Changing an antibody Fv against bacterial glutaminyl-tRNA synthetase

The target, bacterial glutaminyl-tRNA synthetase or a part of it, has this sequence: MKKLLFIFLFAIIASCSNSAEKTFITKASCGQCQFGIDSQKGCDLALKIDDKAYFVDGAKIDDFGDAHDKNIGLCNVIRKVSVTGKIENNRFKASAIKIVE

The starting antibody Fv has this sequence: VH: EVQLQESGPSLVKPSQTLSLTCSVTGDSITLYRWSWIRKFPGNKLEYMGYISFLGSTYYHPSLKSRISITRDTSKNQYYLQLNSVTTEDTATYYCAREFFDYWGQGTSVTVSS VL: DIVLTQSPATLSVTPGDSVSLSCRASQSVYKNLHWYQQKSHESPRLLIKYATTLASGIPSRFSGSGSGTDFTLSINSVETEDFGMYFCQQDFTLPYTFGGGTKLEIK

Co-folded model of the target and the binder:
Amino acid sequence: MKKLLFIFLFAIIASCSNSAEKTFITKASCGQCQFGIDSQKGCDLALKIDDKAYFVDGAKIDDFGDAHDKNIGLCNVIRKVSVTGKIENNRFKASAIKIVE
Amino acid sequence: EVQLQESGPSLVKPSQTLSLTCSVTGDSITLYRWSWIRKFPGNKLEYMGYISFLGSTYYHPSLKSRISITRDTSKNQYYLQLNSVTTEDTATYYCAREFFDYWGQGTSVTVSS
Amino acid sequence: DIVLTQSPATLSVTPGDSVSLSCRASQSVYKNLHWYQQKSHESPRLLIKYATTLASGIPSRFSGSGSGTDFTLSINSVETEDFGMYFCQQDFTLPYTFGGGTKLEIK
Repeated sequence: MKKLLFIFLFAIIASCSNSAEKTFITKASCGQCQFGIDSQKGCDLALKIDDKAYFVDGAKIDDFGDAHDKNIGLCNVIRKVSVTGKIENNRFKASAIKIVE
Repeated sequence: EVQLQESGPSLVKPSQTLSLTCSVTGDSITLYRWSWIRKFPGNKLEYMGYISFLGSTYYHPSLKSRISITRDTSKNQYYLQLNSVTTEDTATYYCAREFFDYWGQGTSVTVSS
Repeated sequence: DIVLTQSPATLSVTPGDSVSLSCRASQSVYKNLHWYQQKSHESPRLLIKYATTLASGIPSRFSGSGSGTDFTLSINSVETEDFGMYFCQQDFTLPYTFGGGTKLEIK
């Protein structure tokens, strides 16, 4: 009885988080190099969502080829991506990212 | 092929509401941000605002009290509503997809008595 | 707001000339700067995205360069179809802004 009520309340709390993943098209690049983020040093993968840049968990900038390549490297260029994931703790938690044309 | 087409009145009287529709084919409006841009006489372009893939909106500060951007995902359309228009709102109005690689043909709107 | 200043306002050339159009931003937009062509009674046509990348279907005589605050659109050997208005536009920060344009005209 009491354990079943606790499980039910826990399930309600989990469902109220409403952190369902979404798939959408946006732009990706080095957050520091192209989106002006200065909260950490480096050349790190970021996305723009509603005009705010988020660093990404679930993928690294080097996952998309040589990041320093002048023509395709995400340190140097901004590229269109299809992404699936959600924002959590001011970061984008990616379950999928794919370069699109 | 992605295509955007504006529709609505070409003439609106001062103090009335301008209402425009952008019809989108070839892509789902839930995948992108969608914008309204206008071009004044004299070739000045102004970014008016957007509706995002989640339905959140941005409005240019100069328009924020008069503008509304909405969508109907079942019709794959999004809309501009501009209240209390004056002759200074006379412009060509464009809908455009984020990245501004696809634009509608534009619709000329004159605000006149 | 980021102000984009285009120069010259008008550029008179003959077909076959090579030209450069300038866009200067009032603060850094990094590479978030795009170039458009607009002919009379037409919608804007994207030419160059992200300062240097040629848009799909655009002839290779068009090119872009720059980052930060100073940007250039170059047209190598102008053709008669190239006459019209050229705009730069930034999408680094809201509100997005356009330059005042450069008119490319014959002679």

The site spans strands and loops. The heavy chain meets the target's strand from Lys22 to Lys27, along with Ile49, Asp50 and Lys80. The light chain meets the target's loop from Cys33 to Gly36, plus Lys27, Lys48, Asp51, Asn76 and Ile78. Numbering runs sequentially along each chain, without an antibody scheme.

None of these antibodies has been made or assayed, so every structure and outcome is a prediction. We compare each candidate with the baseline, the best design up to that point.

1. We begin with proline in place of heavy-chain Phe53, which rests against the target's Phe24 and Ile49, and threonine in place of light-chain Leu94, which lies against its Asp51. The candidate comes out far ahead in the prediction and becomes the baseline. Pro53 keeps Phe24, Thr94 keeps Asp51, and heavy-chain Tyr50 and Ser52 gain hydrogen bonds to the target's Asp51 and Asp50, respectively. Smaller side chains may let the antibody settle against these aspartates, though neither change can take the credit alone.

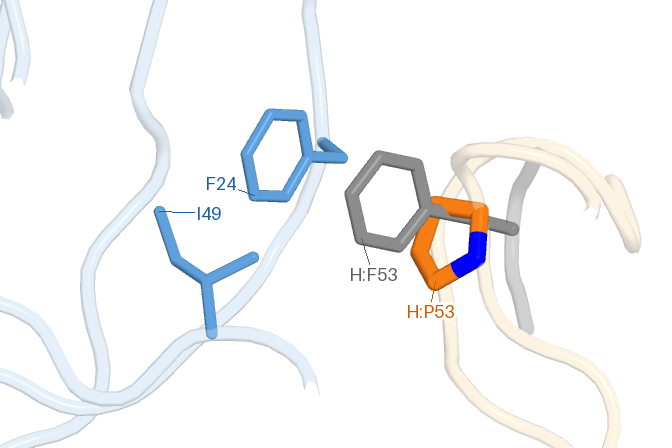
Proline in place of heavy-chain Phe53, near the target's Phe24 and Ile49, with the old side chain gray, the new one orange and target residues blue. Throughout, dashed lines are the polar contacts of just the one model drawn; the text follows the consensus of the predictions, so the two can differ.

2. Next comes arginine in place of light-chain Leu54, which has no lasting contact with the target. The prediction is about level, and the baseline stays. Arginine finds no partner either, so the position probably lies outside the interface.

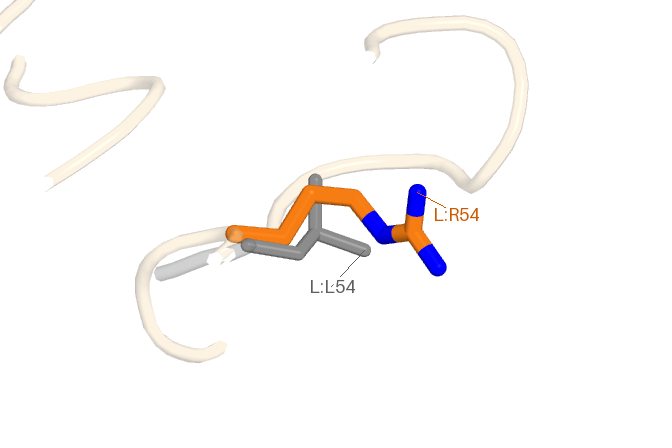
Arginine in place of light-chain Leu54, with no target residue near enough to draw.

3. Here we have tryptophan in place of heavy-chain Phe99, which lies against the target's Ile25, Thr26, Lys27 and Lys80. The light chain takes glutamine in place of Lys31 and threonine in place of Asn32, which hydrogen-bond to the target's backbone at Asn76 and Gln34, respectively. This one comes out behind in the prediction. Tryptophan keeps the same neighbors, but both hydrogen bonds disappear, and light-chain Tyr50 leaves the target's Lys27. The lost bonds are a plausible cause, although the larger ring may contribute.

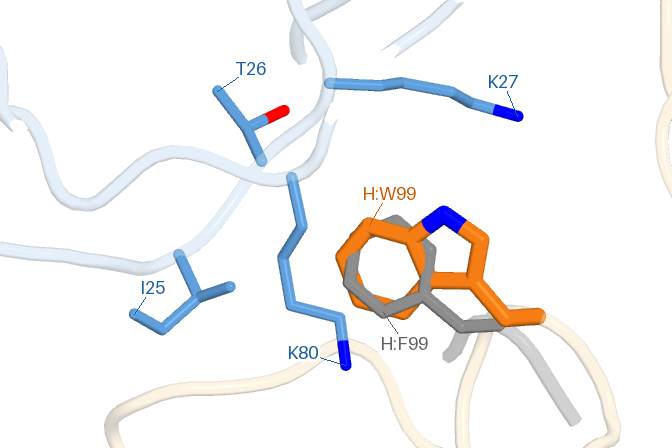
Tryptophan in place of heavy-chain Phe99, with the target's Ile25, Thr26, Lys27 and Lys80.

4. The heavy chain takes glutamate in place of Tyr32, which rests on the target's Ile25, and phenylalanine in place of Tyr50, which hydrogen-bonds to its Asp51. The prediction puts the pair far behind. No reliable binding arrangement emerges, so we have no new contacts to read. A charge beside isoleucine could be costly, as could losing the hydroxyl that serves the aspartate.

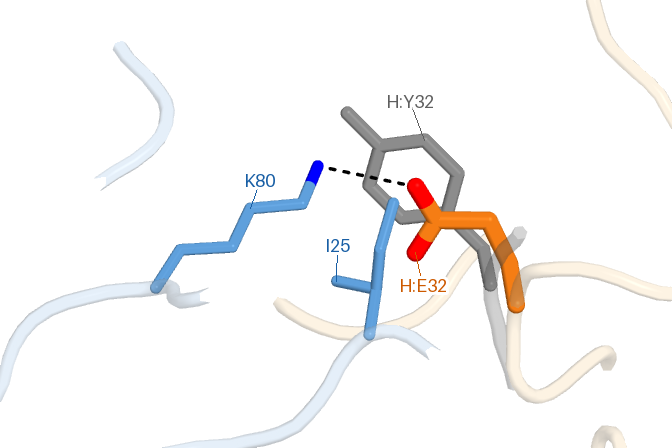
Glutamate in place of heavy-chain Tyr32, with the target's Ile25 and Lys80.

5. Now we put threonine in place of both heavy-chain Ser52, which hydrogen-bonds to the target's Asp50, and heavy-chain Leu54, which covers its Lys22 and Phe24. We also put arginine in place of light-chain Lys31, a partner of the target's Gln34 and Asn76. The candidate falls far behind in the prediction. Its placement on the target is uncertain, and we cannot tell which change is responsible.

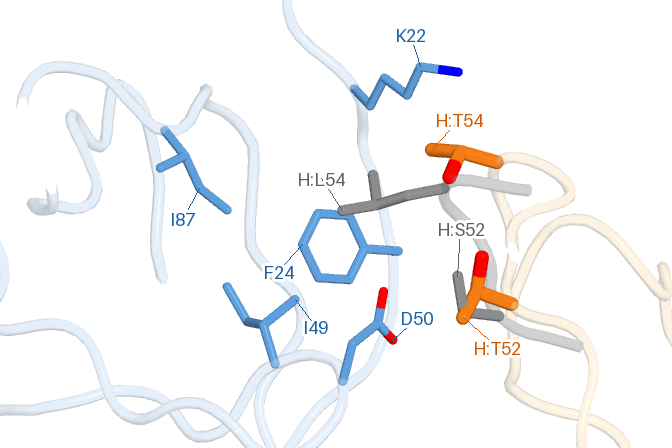
Threonine in place of heavy-chain Leu54 and Ser52, overlaid on the earlier design's pose, with the target's Lys22, Phe24, Ile49, Asp50 and Ile87.

6. Consider glycine in place of heavy-chain Tyr32 and histidine in place of heavy-chain Tyr50, the tyrosines that meet the target's Ile25 and Asp51. The result is far behind in the prediction. Again the antibody cannot be placed with confidence. At least one tyrosine seems important, but they change together in both attempts, so we cannot say which.

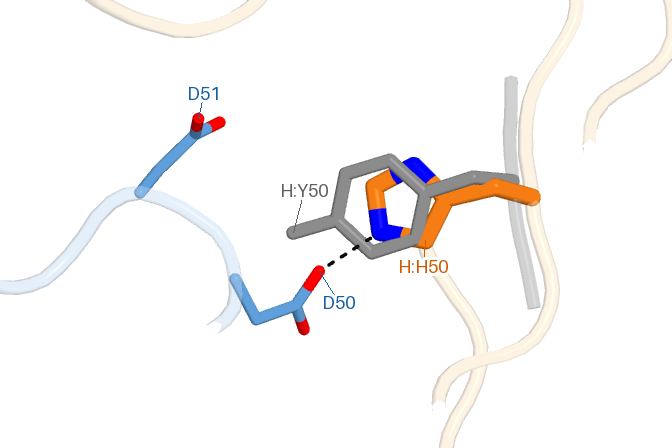
Histidine in place of heavy-chain Tyr50, with the target's Asp50 and Asp51.

7. This candidate has asparagine in place of heavy-chain Arg33, which grazes the target's Asp50 and Asp51. It also has arginine in place of light-chain Phe92, which lies against the target's Phe35 and makes a backbone hydrogen bond with its Lys48. In the prediction it trails by a long way. Asn33 holds no contact, and Arg92 trades its old partners for hydrogen bonds to the target's Gln34. Heavy-chain Glu98 gains a salt bridge to the target's Lys27, but heavy-chain Tyr50, Leu54 and Phe99 all lose some packing. The new polar contacts apparently do not repay that loss.

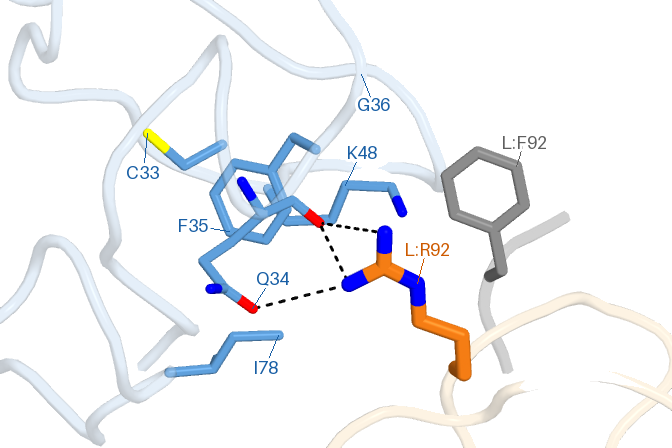
Arginine in place of light-chain Phe92, with target residues including Gln34, Phe35 and Lys48.

8. We try histidine in place of heavy-chain Glu98, which only brushes the target's Ile25 and Thr26. It comes out behind in the prediction. Histidine makes no lasting contact, and the contacts explain little. Perhaps the negative charge is useful near the target's Lys27.

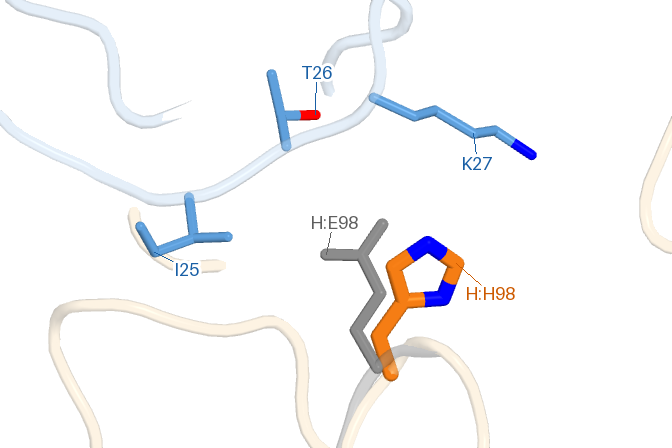
Histidine in place of heavy-chain Glu98, with the target's Ile25, Thr26 and Lys27.

9. Here are glutamate in place of heavy-chain Thr30, tyrosine in place of heavy-chain Phe100, and isoleucine in place of light-chain Val29. Thr30 skims the target's Thr23 and Phe24, while the others have no regular contact. The prediction puts this candidate ahead, and it becomes the baseline. None of the new residues engages the target steadily, so contacts do not explain the gain. Better support for the binding loops is one possibility.

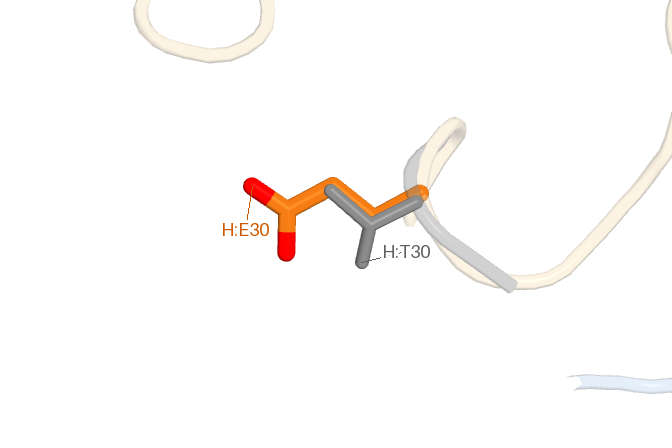
Glutamate in place of heavy-chain Thr30, with no target residue within drawing range.

10. Next we put tyrosine in place of heavy-chain Ser52, the partner of the target's Asp50, and glutamate in place of light-chain Phe92, which meets its Phe35, Gly36 and Lys48. Together they land far behind in the prediction. Tyr52 reaches the target's Thr26, Ile49 and Asp50, but Glu92 only grazes Lys48. Light-chain Tyr30 and Lys31 also lose contacts with the target's loop around Gln34. Added bulk at 52 or a charge at 92 may unseat the light chain.

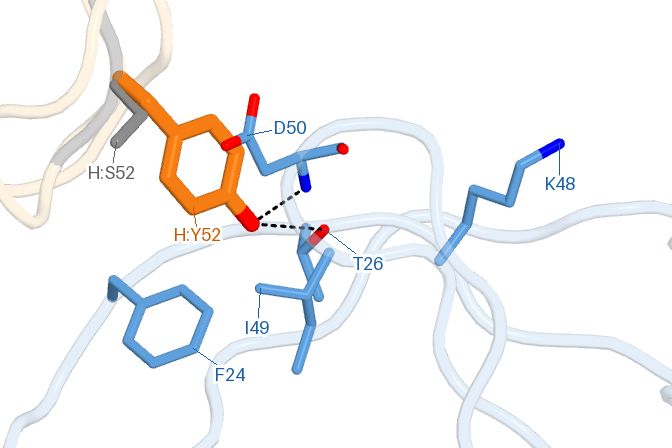
Tyrosine in place of heavy-chain Ser52, with the target's Phe24, Thr26, Lys48, Ile49 and Asp50.

11. Now methionine goes in place of light-chain Phe92, beside the target's Phe35, Gly36 and Lys48. The prediction is essentially even, so we keep phenylalanine. Methionine gives up Gly36 but retains Phe35 and the backbone bond with Lys48. A nonpolar side chain of similar size appears sufficient, even without a ring.

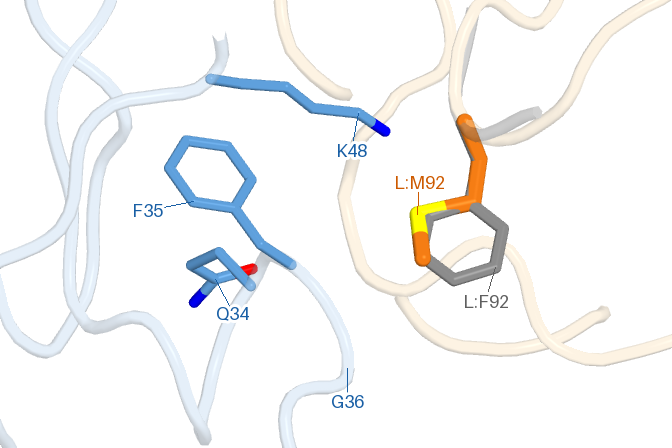
Methionine in place of light-chain Phe92, with the target's Gln34, Phe35, Gly36 and Lys48.

12. This candidate carries asparagine in place of heavy-chain Ser52, arginine in place of light-chain Tyr50, and tryptophan in place of light-chain Phe92. On the target, the serine bonds to Asp50, the tyrosine rests against Lys27 and Ile78, and the phenylalanine meets Phe35, Gly36 and Lys48. It comes out far behind in the prediction. Asn52 still bonds to Asp50, but Arg50 loses Lys27 and Trp92 makes only glancing contacts. Despite some heavy-chain gains, heavy-chain Ser56 lets go of the target's Asp50, and light-chain Tyr30 leaves its Cys33 and Gln34. Tryptophan may be too large here, and arginine may be repelled by Lys27.

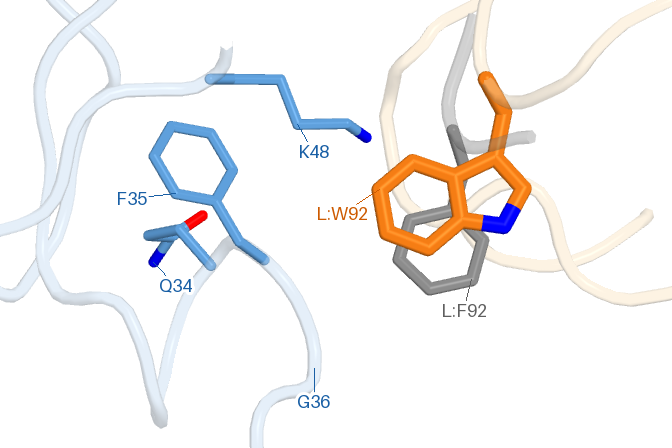
Tryptophan in place of light-chain Phe92, with the target's Gln34, Phe35, Gly36 and Lys48.

13. The light chain takes isoleucine in place of both Thr53, which has no firm contact, and Thr94, which lies against the target's Asp51. The prediction hardly moves, and the baseline stands. Ile53 brushes the target's Ile78, while Ile94 stays against Asp51 and adds a backbone hydrogen bond. The hydroxyl at 94 therefore seems dispensable.

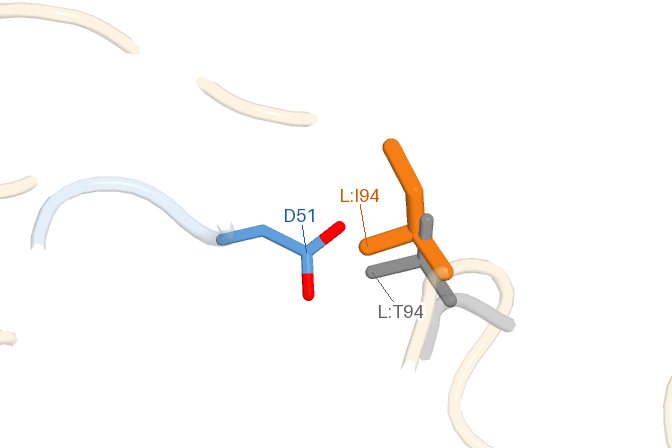
Isoleucine in place of light-chain Thr94, with the target's Asp51.

14. In the heavy chain we try lysine in place of Tyr50, isoleucine in place of Pro53, and tryptophan in place of Phe99. These positions meet the target's Asp51, its Phe24, and its Ile25 to Lys27 plus Lys80, respectively. The prediction leaves this candidate far behind. Lys50 forms a salt bridge with Asp51, and the other replacements keep their neighbors. However, heavy-chain Ser52 and Ser56 lose their bonds to the target's Asp50, and heavy-chain Leu54 leaves its Phe24. The salt bridge seems not to compensate for a disturbed CDR-H2 loop.

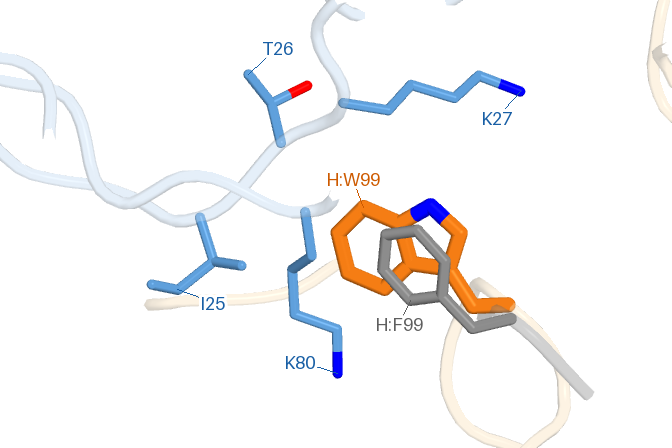
Tryptophan in place of heavy-chain Phe99, beside the target's Ile25, Thr26, Lys27 and Lys80.

15. We turn to glutamate in place of heavy-chain Arg33, which in this baseline forms a salt bridge with the target's Asp51 and sits near its Lys27. The change comes out ahead in the prediction and joins the baseline. Glu33 only grazes the target's Asp50, which now hydrogen-bonds to heavy-chain Tyr50 instead of Ser52. Relieving repulsion from Lys27 may be worth more than the lost salt bridge. Asparagine removed that charge too in candidate 7, but the accompanying change could have masked any benefit.

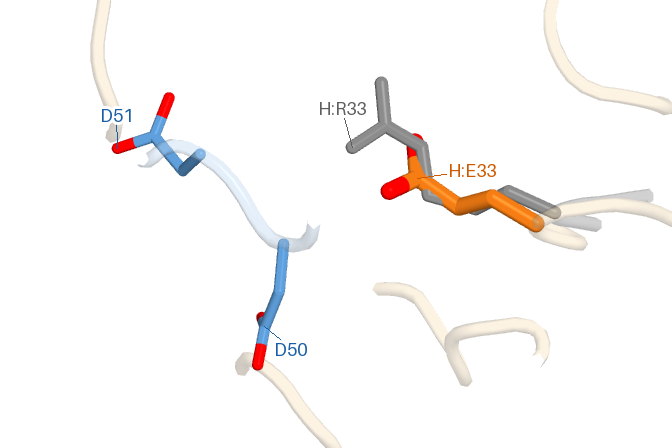
Glutamate in place of heavy-chain Arg33, with the target's Asp50 and Asp51.

16. The light chain takes arginine in place of Tyr30, which lies over the target's Cys33, Gln34 and Gly36, and tyrosine in place of Asn32, which bonds to the backbone of Gln34. This pair is far behind in the prediction. Tyr32 keeps that bond and reaches the target's Ile78, but Arg30 offers only a bond to the backbone of Cys33. Light-chain Lys31 loses Gln34, and the target's Asp50 switches back from heavy-chain Tyr50 to Ser52. Losing the ring's broad cover is a likely cost, though crowding at 32 could contribute.

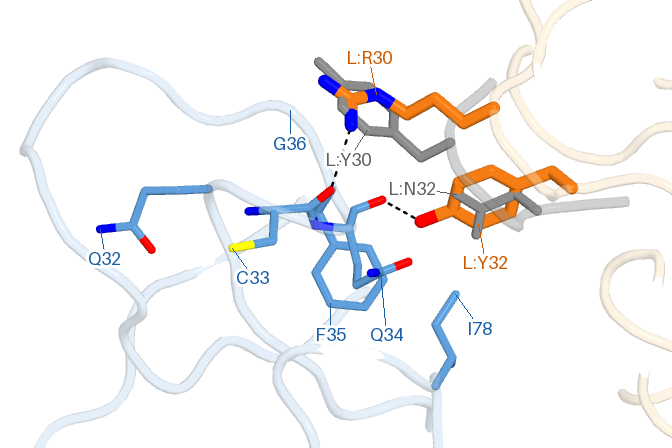
Arginine in place of light-chain Tyr30 and tyrosine in place of light-chain Asn32, with the target's Gln32 to Gly36 and Ile78.

17. We put arginine in place of light-chain Thr93, which lightly touches the target's Asp51. It comes out level in the prediction, and threonine stays. Arginine only brushes the target's Lys48 and Asp51, suggesting that this position is peripheral.

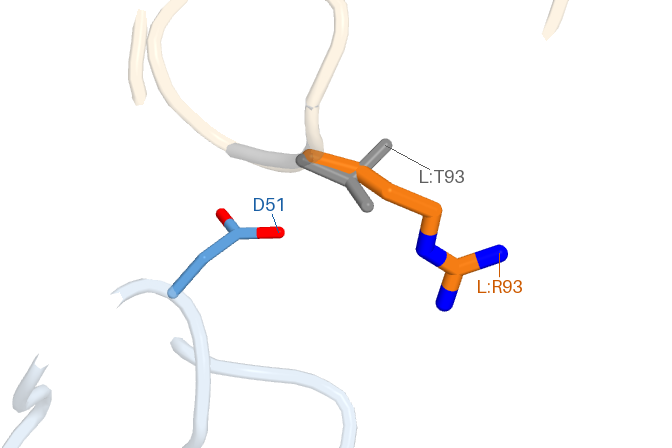
Arginine in place of light-chain Thr93, with the target's Asp51.

The best design overall is candidate 15, far ahead of the start in the prediction and with a confidently modelled interface. It carries heavy-chain Glu30, Glu33, Pro53 and Tyr100, and light-chain Ile29 and Thr94.

Its sequence is: VH: EVQLQESGPSLVKPSQTLSLTCSVTGDSIELYEWSWIRKFPGNKLEYMGYISPLGSTYYHPSLKSRISITRDTSKNQYYLQLNSVTTEDTATYYCAREFYDYWGQGTSVTVSS VL: DIVLTQSPATLSVTPGDSVSLSCRASQSIYKNLHWYQQKSHESPRLLIKYATTLASGIPSRFSGSGSGTDFTLSINSVETEDFGMYFCQQDFTTPYTFGGGTKLEIK

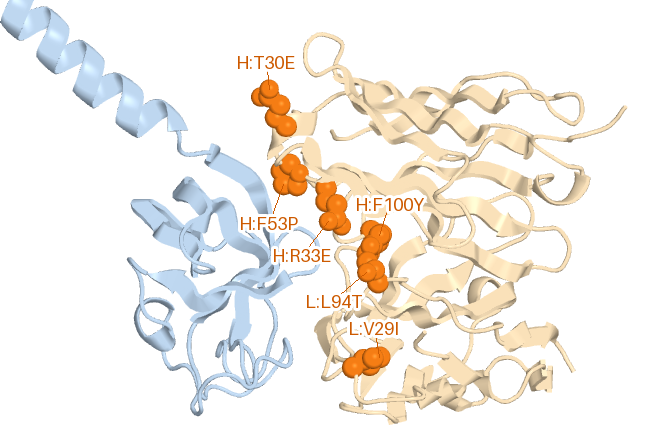
The whole final complex, with the target pale blue, the antibody pale orange and side chains that differ from the start as orange spheres.

So what does this target want? Along its first strand, the predictions favor nonpolar cover: heavy-chain Pro53 and Leu54 at Phe24, and heavy-chain Tyr32 and Phe99 at Ile25, where heavy-chain Leu31 adds a backbone bond. At the target's Asp50 and Asp51, they favor neutral hydrogen-bond donors, namely heavy-chain Tyr50 and Ser56 and light-chain Tyr96, alongside a small heavy-chain Ser52 and threonine or isoleucine at light-chain 94.

The target's loop from Cys33 to Gly36 is best served, in the models, by light-chain Tyr30, backbone-binding Lys31 and Asn32, and phenylalanine or methionine at light-chain 92. Light-chain Tyr50 covers the target's Lys27 and Ile78. Light-chain Asp91 and heavy-chain Asp101 pair with the target's Lys27 and Lys80, respectively, though neither is varied here.

The predictions favor glutamate over arginine at heavy-chain 33 and over histidine at heavy-chain 98. With less certainty, because the changes come in groups, they argue against charge or extra bulk at light-chain 92, enlarging heavy-chain Ser52 or Phe99, and trading the interface tyrosines for charged side chains.